# Recognition of Immunity Protein 53 by a Nanobody

The target is Immunity protein 53 from Pseudomonadota, possibly a single domain of it: MKQFNSLSELLNNSHYLNHNEWIYTNLDLWHQNPNDCIFYYITDDYINNLNDDEVYLDDEGLEMPIAVQSLNLGSFLIIGEIAYIYDKNDKNIDKTIDEINHYREFDGFL

The starting nanobody, numbered sequentially rather than by an antibody scheme, is: QVQLVESGGGLVQAGGSLRLSCAASGLRVIFDAVGWFRQAPGKEREFVAAINAKGGTDYADSVKGRFTISRDNSKNTQYLQMNSLKPEDTAVYYCAASRARSPLLLGLFDYWGQGTQVTVSS

Modelled complex:
């Protein structure tokens, strides 16, 4: 799994990641201050290769690595969605944050 | 890995009905959208119907009122009920899936089945 210490770091690396894989973050912290969030790239293959004692079920009923359980991660967006929104907003971070929030709430764009 | 297998295609007379099924594995039902596309000989693949994880549906204008998409998340299966079939509906029908919330808006249907033939005779 990979860790990105800011949305900017994630966005700068998004072209090297599998666009159909999920990004996870602390969703409560995202709603408070997106600039403080840490983003985790955890592939389905990584999770599927864990032993039964290395996973927990999260609040959505998804198997997740026990190693990240204390971080209170939630499913944020897939890489493809994040990259699309970033490019759509001319790679402007603040506009990208606003559009991510709208997209996650309304399944559509401003 | 997402895998999609279609069934239920065949030959039917105009005005008849068919129900297509798509069995899926590797979908996360909370976030994944599923749908159907079709391709007639010599034509581009076109959108038919989609249903998102929240149950929201979308249809091509040419099939509205005749086709109904549904999903059974406990079986990881989606269905396309096709009623009042016309010869113009003759095509290979492809099951499609996306992990995106709004794949039609983003153009992000990346998982495809092999297709099932539907032939509507006059």
């Amino acid at each position: 799994m990979k860790q990105f210490n800011s949305l900017s770091e994630l966005l700068n690396n998004s072209h090297y990641l599998n666009h159909n894989e999920w990004i996870y973050t602390n969703l409560d912290l995202w709603h408070q201050n997106p600039n403080d969030c840490i983003f985790y790239y955890i592939t389905d293959d990584y999770i599927n290769n864990l032993n039964d004692d290395e996973v927990y079920l999260d609040d959505e009923g998804l198997e997740m690595p026990i190693a990240v359980q204390s971080l209170n991660l939630g499913s944020f967006l897939i890489i493809g969605e994040i990259a699309y929104i970033y490019d759509k907003n001319d790679k402007n971070i603040d506009k990208t944050i606003d559009e991510i929030n709208h997209y996650r709430e309304f399944d559509g764009f401003l | 890995q997402v895998q999609l297998v279609e069934s239920g295609g065949g030959l039917v007379q105009a005005g008849g009905s068919l129900r297509l099924s798509c069995a899926a594995s590797g979908l996360r039902v909370i976030f994944d959208a599923v749908g159907w596309f079709r391709q007639a000989p010599g034509k581009e693949r076109e959108f038919v119907a989609a249903i998102n994880a929240k149950g929201g549906t979308d249809y091509a204008d040419s099939v509205k009122g005749r086709f109904t998409i549904s999903r059974d998340n406990s079986k990881n299966t989606q269905y396309l009920q096709m009623n009042s079939l016309k010869p113009e509906d003759t095509a290979v029908y492809y099951c499609a899936a996306s992990r995106a919330r709004s794949p039609l808006l983003l153009g992000l249907f990346d998982y495809w089945g092999q297709g099932t033939q539907v032939t509507v005779s006059s």

Every structure and binding outcome described here is a computed prediction, and none has been measured.

## 1. Arg101Asp

In the binder's CDR3, Arg101 forms a salt bridge with target Asp107, lies against Tyr103 and Arg104, and hydrogen-bonds to the Arg104 backbone. Its own backbone bonds to target Glu81 and Tyr103.

The predicted effect of Arg101Asp, judged against the starting design, is a large reduction in binding. The mutant cannot be placed reliably on the target. A short, negative side chain probably cannot span this site and would be repelled by Asp107.

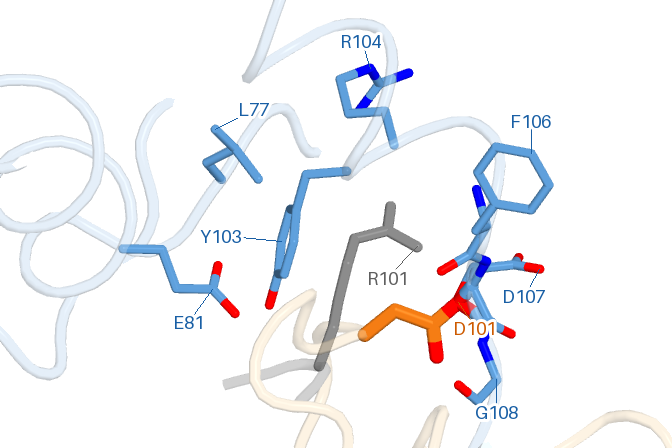
Arg101Asp near target Glu81, Tyr103, Arg104 and Asp107, with the old side chain gray, the new one orange and target residues blue. Here and below, any dashes link polar atoms that lie close in one sampled model; only those that persist from model to model count as bonds in the text.

## 2. Leu106Pro

The starting sequence remains the working design. Its CDR3 residue Leu106 nestles among target Glu81, Tyr84, Tyr103 and Phe109.

The computed outcome of Leu106Pro is a large loss of binding, and no dependable complex emerges. Proline likely covers less of this aromatic patch while constraining the loop's backbone.

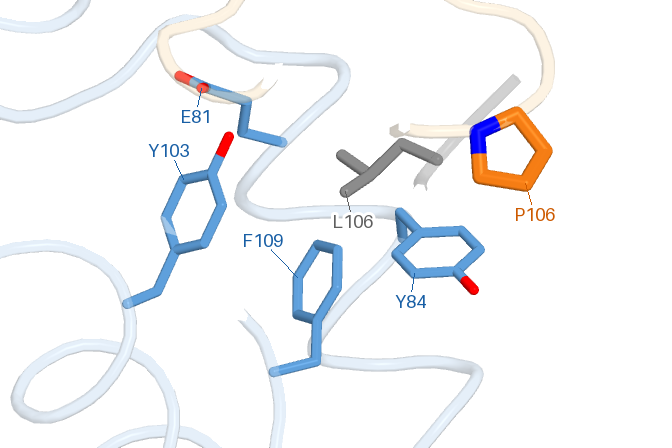
Leu106Pro with target Glu81, Tyr84, Tyr103 and Phe109.

## 3. Asp110Leu

Later in CDR3, binder Asp110 rests against target Asn20.

When Asp110Leu is introduced into the working design, predicted binding is greatly weakened, and the nanobody's position becomes uncertain. Leucine may suit this polar loop of the target poorly, although the old contact alone hardly explains so large an effect.

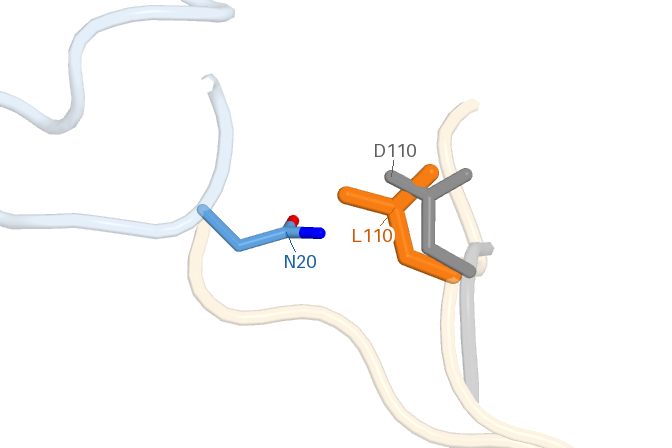
Asp110Leu beside target Asn20, with the mutant overlaid on the earlier design's pose.

## 4. Arg101Glu

This change returns to binder Arg101, which pairs with target Asp107 and lies along Tyr103 and Arg104.

For the Arg101Glu mutant, we would expect much weaker binding than the working design's. Again there is no trustworthy binding mode. Glutamate's extra length does not help, which suggests that an acid is unwelcome between target Glu81 and Asp107, despite the nearby positive charge of Arg104.

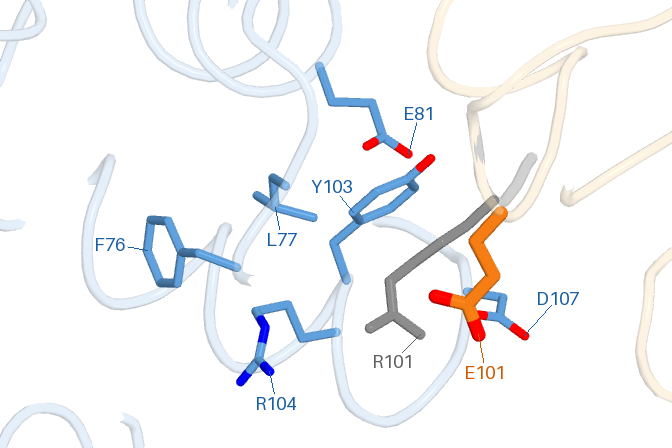
Arg101Glu overlaid on the earlier design's pose, near target Glu81, Tyr103, Arg104 and Asp107.

## 5. Leu106Tyr

Binder Leu106 contacts target Glu81 and the rings of Tyr84, Tyr103 and Phe109.

The modelled effect of Leu106Tyr on binding is a large reduction, with no reliable placement of the nanobody. Aromatic surroundings need not favor another ring. Together with the proline result, this suggests a site that selects for leucine's size and shape.

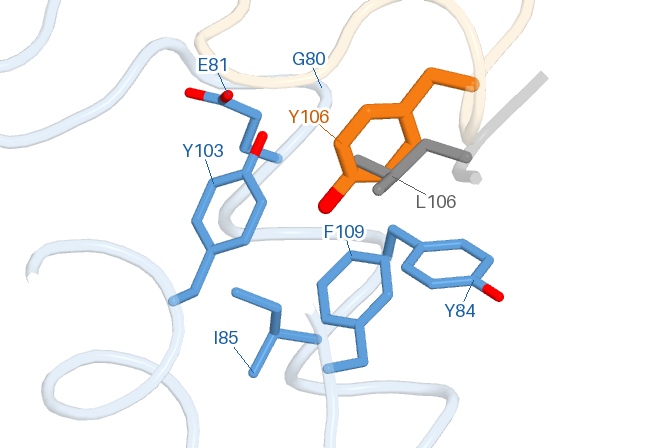
Leu106Tyr among target Glu81, Tyr84, Tyr103 and Phe109.

## 6. Ala100Val

Ala100, in the binder's CDR3, sits against Glu81 on a target helix.

The predicted outcome of Ala100Val is a large loss of binding, and the mutant's orientation is unresolved. Valine branches close to the backbone, which may disturb the neighboring binder residues Arg99 and Arg101.

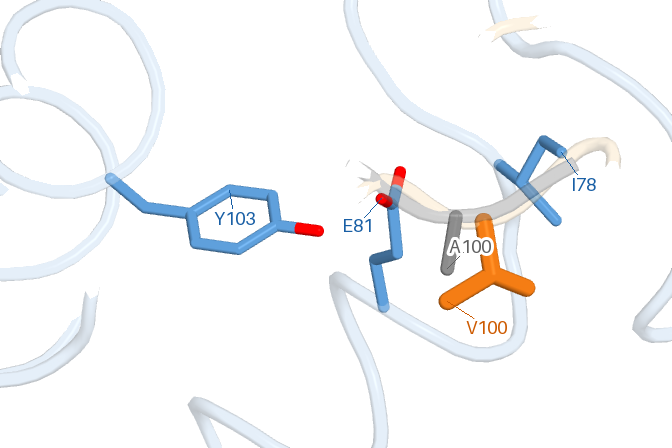
Ala100Val near target Ile78, Glu81 and Tyr103.

## 7. Ile30Arg

In the binder's CDR1, Ile30 only grazes target Glu60.

When Ile30Arg is introduced, predicted binding is improved, and this mutant becomes the working design. Arg30 forms a salt bridge with target Glu60, hydrogen-bonds to Ser75, and lies across Trp22 and Leu62. Hydrogen bonds also appear from binder Asn52 to target Asp107, binder Lys54 to the target Arg104 backbone, and binder Asp110 to target His19.

Arginine's long stem and charged tip suit this partly nonpolar, partly acidic surface. The gain could, however, also reflect the nanobody settling differently once isoleucine is gone.

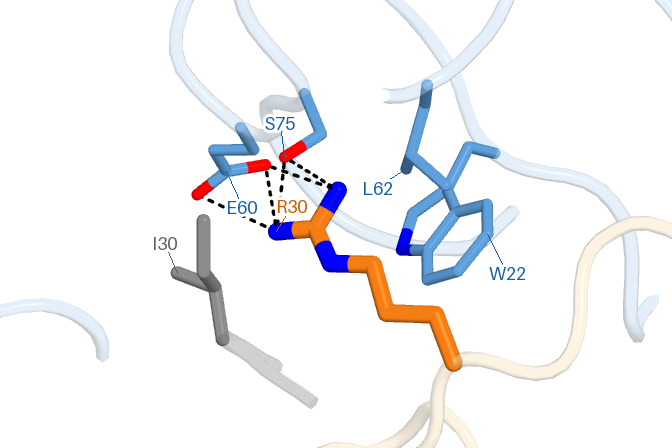
Ile30Arg with target Trp22, Glu60, Leu62 and Ser75, with the old binder overlaid on the new pose.

## 8. Lys54Arg

Lys54, in the binder's CDR2, lies against target Asp107 and forms a salt bridge with it. It also hydrogen-bonds to the backbone of target Arg104 and Glu105.

For the Lys54Arg mutant, we would expect stronger binding than the working design's, so this change is carried forward with Ile30Arg. Arg54 keeps the contact and salt bridge with Asp107 but loses the backbone bonds. Its flat guanidinium group may pair better with the carboxylate, though the contacts alone do not explain the gain.

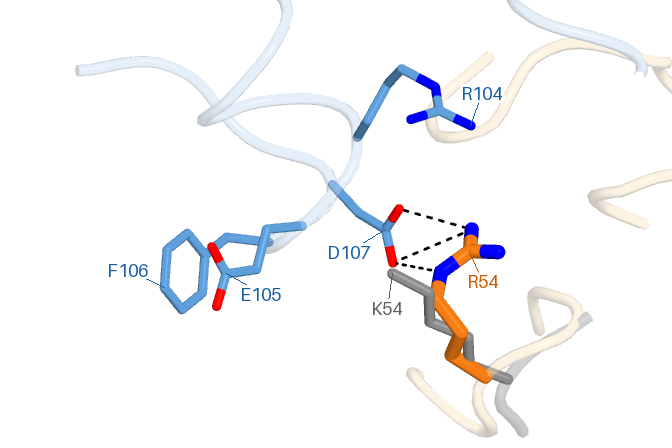
Lys54Arg beside target Arg104, Glu105 and Asp107.

## 9. Val29Phe

Binder Val29, in CDR1, has no consistent contact with the target.

The computed effect of Val29Phe on binding, judged against the working design, is a reduction. Phe29 reaches target Asp44, and binder Arg99 gains a salt bridge with Glu21. However, binder Leu27 leaves target Asn48, and binder Arg30 loses Trp22 and Glu60. The bulky ring probably rearranges CDR1 for little return against an acidic residue.

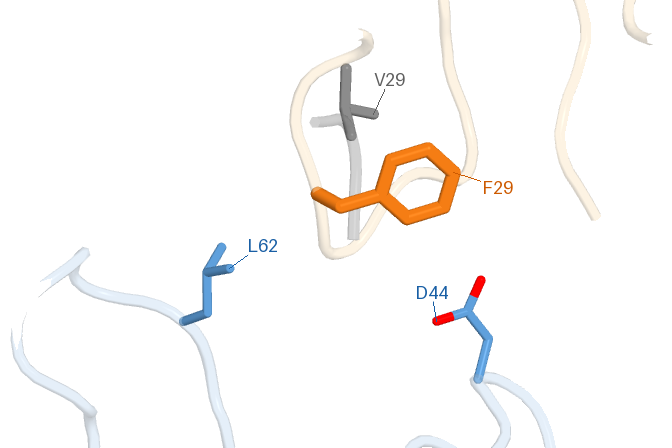
Val29Phe near target Asp44 and Leu62.

## 10. Ala100Ile

Binder Ala100 still rests against target Glu81 in the working design.

The modelled outcome of Ala100Ile is a loss of binding. Ile100 touches target Ile78 as well as Glu81, but binder Arg28 shifts from target Tyr24 and Asp44 toward Asn48, Leu62 and Glu63. Binder Arg54 also lies less closely against target Asp107. As with valine, a branched side chain here seems to unsettle the wider interface.

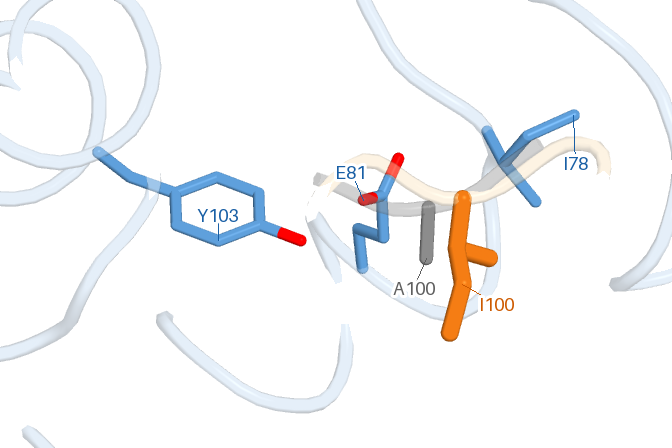
Ala100Ile with target Ile78, Glu81 and Tyr103.

## 11. Asp110Gly

Binder Asp110 now hydrogen-bonds to target His19 while touching Asn20.

When Asp110Gly is introduced, predicted binding is weakened. Gly110 loses the His19 bond and merely brushes Asn20. CDR3 gains contacts with target Tyr84, Asp107 and Phe109, but binder Ser102 loses its bond to the Asp107 backbone and binder Leu106 leaves Glu81. Since leucine also fares poorly here, aspartate probably both suits the polar surface and steadies the loop.

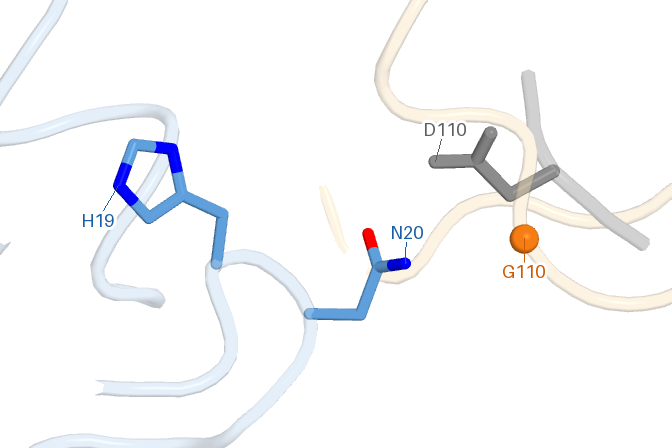
Asp110Gly beside target His19 and Asn20.

## 12. Asn52Thr

In the binder's CDR2, Asn52 hydrogen-bonds to target Asp107.

For the Asn52Thr mutant, we would expect much weaker binding than the working design's. Thr52 makes no lasting contact, and new links from binder Arg54 to the target Arg104 backbone and from binder Arg99 to Glu21 do not compensate. Threonine can donate a hydrogen bond but is probably too short to deliver it here.

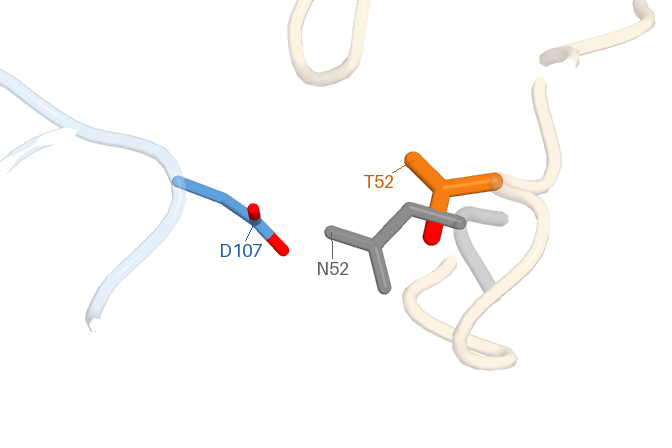
Asn52Thr near target Asp107.

## 13. Arg99Trp

Arg99, in the binder's CDR3, lies across target Trp22 and Ile78, forms a salt bridge with Asp44, and hydrogen-bonds to the Asn20 backbone.

The predicted effect of Arg99Trp on binding is a large reduction. Trp99 keeps the nonpolar contacts but neither polar one. Binder Arg30 loses its salt bridge with target Glu60, binder Leu106 loses target Tyr103, and binder Asp32 approaches the like-charged target Asp107. Covering the hydrophobic surface seems insufficient without arginine's charged tip.

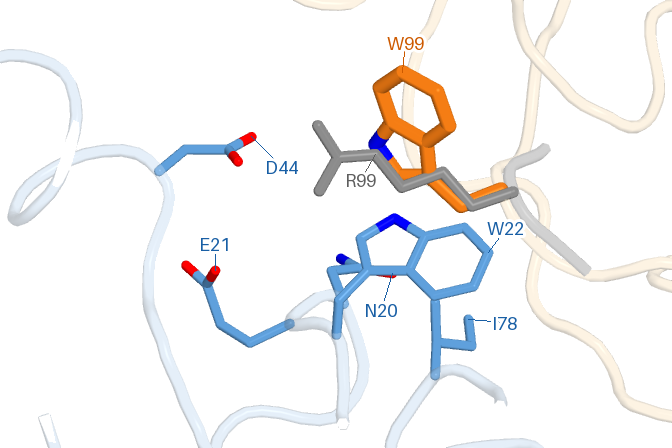
Arg99Trp among target Asn20, Trp22, Asp44 and Ile78.

## 14. Arg30Pro

Binder Arg30 touches target Trp22 and Leu62, pairs with Glu60, and hydrogen-bonds to Ser75.

The computed outcome of Arg30Pro is no real change in binding, and the working design keeps arginine. Pro30 has no consistent target contact. Binder Val29 takes up target Leu62, while binder Leu27 loses Asn48. Arginine's contacts therefore appear dispensable, perhaps because proline compensates by favoring a useful CDR1 shape.

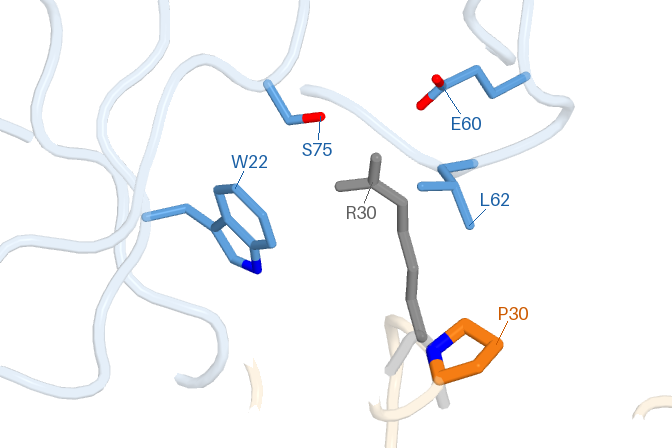
Arg30Pro with target Trp22, Glu60, Leu62 and Ser75.

## 15. Arg99Ile

Binder Arg99 links target Asp44 and the Asn20 backbone while covering Trp22 and Ile78.

When Arg99Ile is introduced, predicted binding is greatly weakened. Ile99 touches target Asn20 and Ile78 but loses Trp22, the salt bridge and the hydrogen bond. Binder Arg28 also moves away from target Tyr24 and Asp44. As with tryptophan, the likely deficit is a positive group facing Asp44.

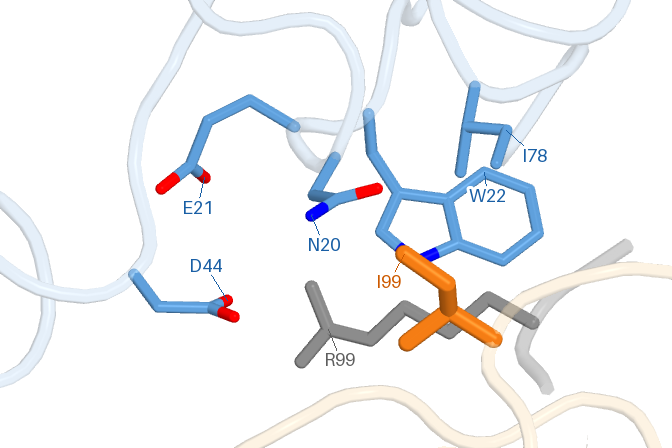
Arg99Ile near target Asn20, Trp22, Asp44 and Ile78.

## 16. Arg28Tyr

In the binder's CDR1, Arg28 lies against target Asp44 and Ile47, forms a salt bridge with Asp44, and hydrogen-bonds to Tyr24 and the Glu63 backbone.

For the Arg28Tyr mutant, we would expect much weaker binding than the working design's. Tyr28 touches only target Leu62. Binder Arg99 gains a salt bridge with Glu21, but binder Leu106 loses target Tyr103. A neutral ring with a hydroxyl apparently cannot replace arginine's polar network.

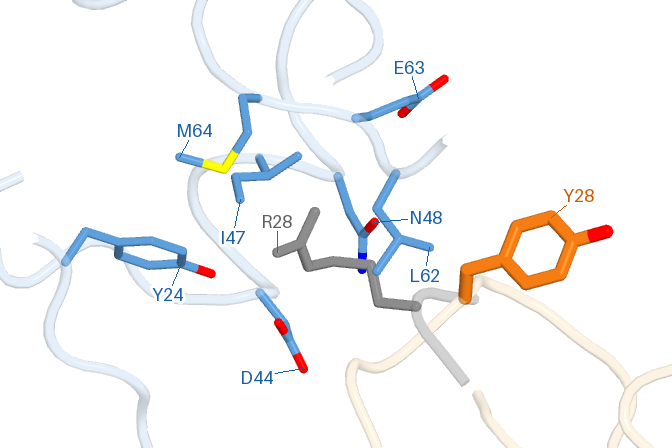
Arg28Tyr among target Tyr24, Asp44, Ile47, Leu62 and Glu63.

## 17. Arg28Trp

Binder Arg28, which connects target Tyr24, Asp44, Ile47 and Glu63, is here exchanged for a larger aromatic residue.

The modelled effect of Arg28Trp on binding is a large reduction. Trp28 finds no stable partner. Binder Arg99 again pairs with target Glu21, while binder Leu27 and Leu106 lose target Asn48 and Tyr103, respectively. Both aromatic results suggest that this site needs charge and flexibility more than bulk.

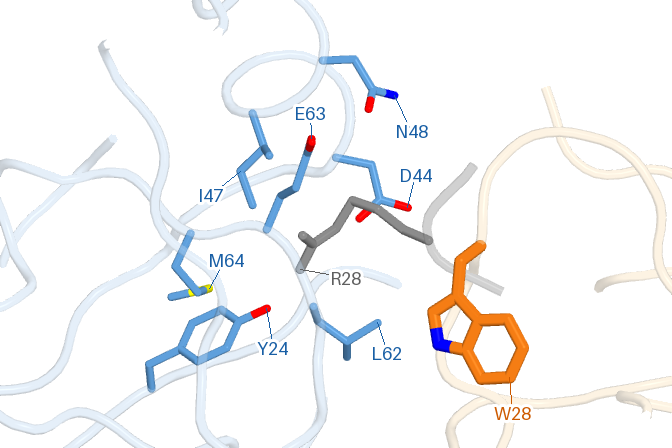
Arg28Trp with target Tyr24, Asp44, Ile47 and Glu63.

## 18. Arg99Thr

Binder Arg99 combines nonpolar contact at target Trp22 and Ile78 with polar bonds to Asp44 and the Asn20 backbone.

The predicted outcome of Arg99Thr is a large loss of binding. Thr99 still touches Trp22 and Ile78 but makes neither polar bond. Binder Arg28 loses target Tyr24, and binder Leu106 loses target Tyr103. Large, aliphatic and small polar replacements all fare poorly here, which points to arginine's reach and charge.

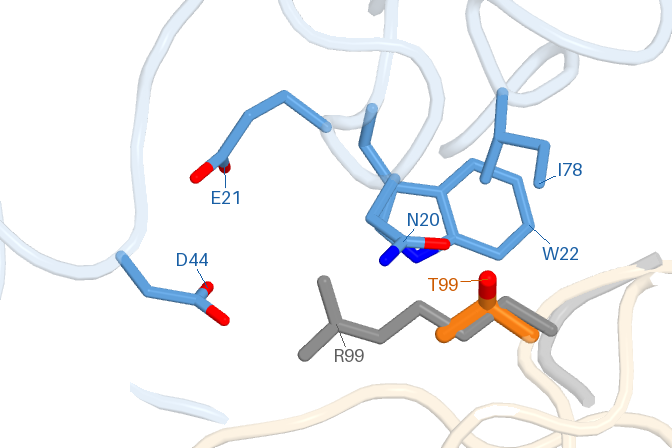
Arg99Thr among target Asn20, Trp22, Asp44 and Ile78.

## What the target asks of a binder

The best design overall carries Ile30Arg + Lys54Arg and has a confidently modelled interface, with predicted binding far stronger than at the start.

Its sequence is: QVQLVESGGGLVQAGGSLRLSCAASGLRVRFDAVGWFRQAPGKEREFVAAINARGGTDYADSVKGRFTISRDNSKNTQYLQMNSLKPEDTAVYYCAASRARSPLLLGLFDYWGQGTQVTVSS

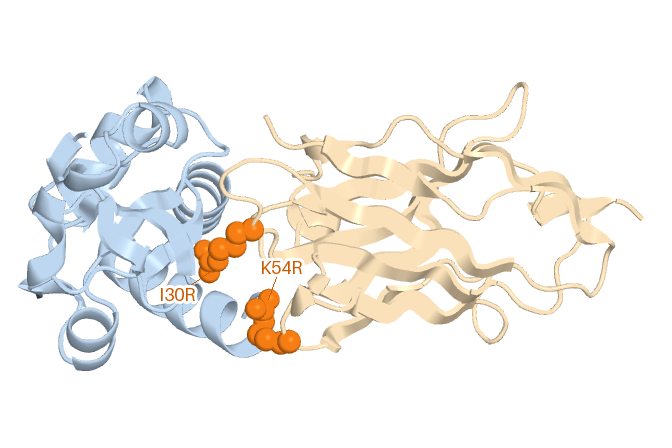
The whole final complex, with the target pale blue, the binder pale orange, and the changed side chains Arg30 and Arg54 as orange spheres.

The predictions favor long, positive side chains directed at the target's acidic residues. Binder Arg28 and Arg99 converge on target Asp44, while binder Arg54 and Arg101 pair with target Asp107, supported by the amide of binder Asn52. They also favor leucine at binder position 106 against target Tyr84, Tyr103 and Phe109, a small alanine at 100 against Glu81, and aspartate at 110 beside His19 and Asn20. Binder position 30 is more permissive, with proline predicted to do about as well as arginine.

On the binder, the predictions argue against acids at 101, neutral replacements at 28 and 99, branched side chains at 100, and a bulky ring at 29. They likewise disfavor threonine at 52, proline or tyrosine at 106, and leucine or glycine at 110. Added hydrophobic contact is not expected to pay when it displaces the charged and hydrogen-bonded pairs around it.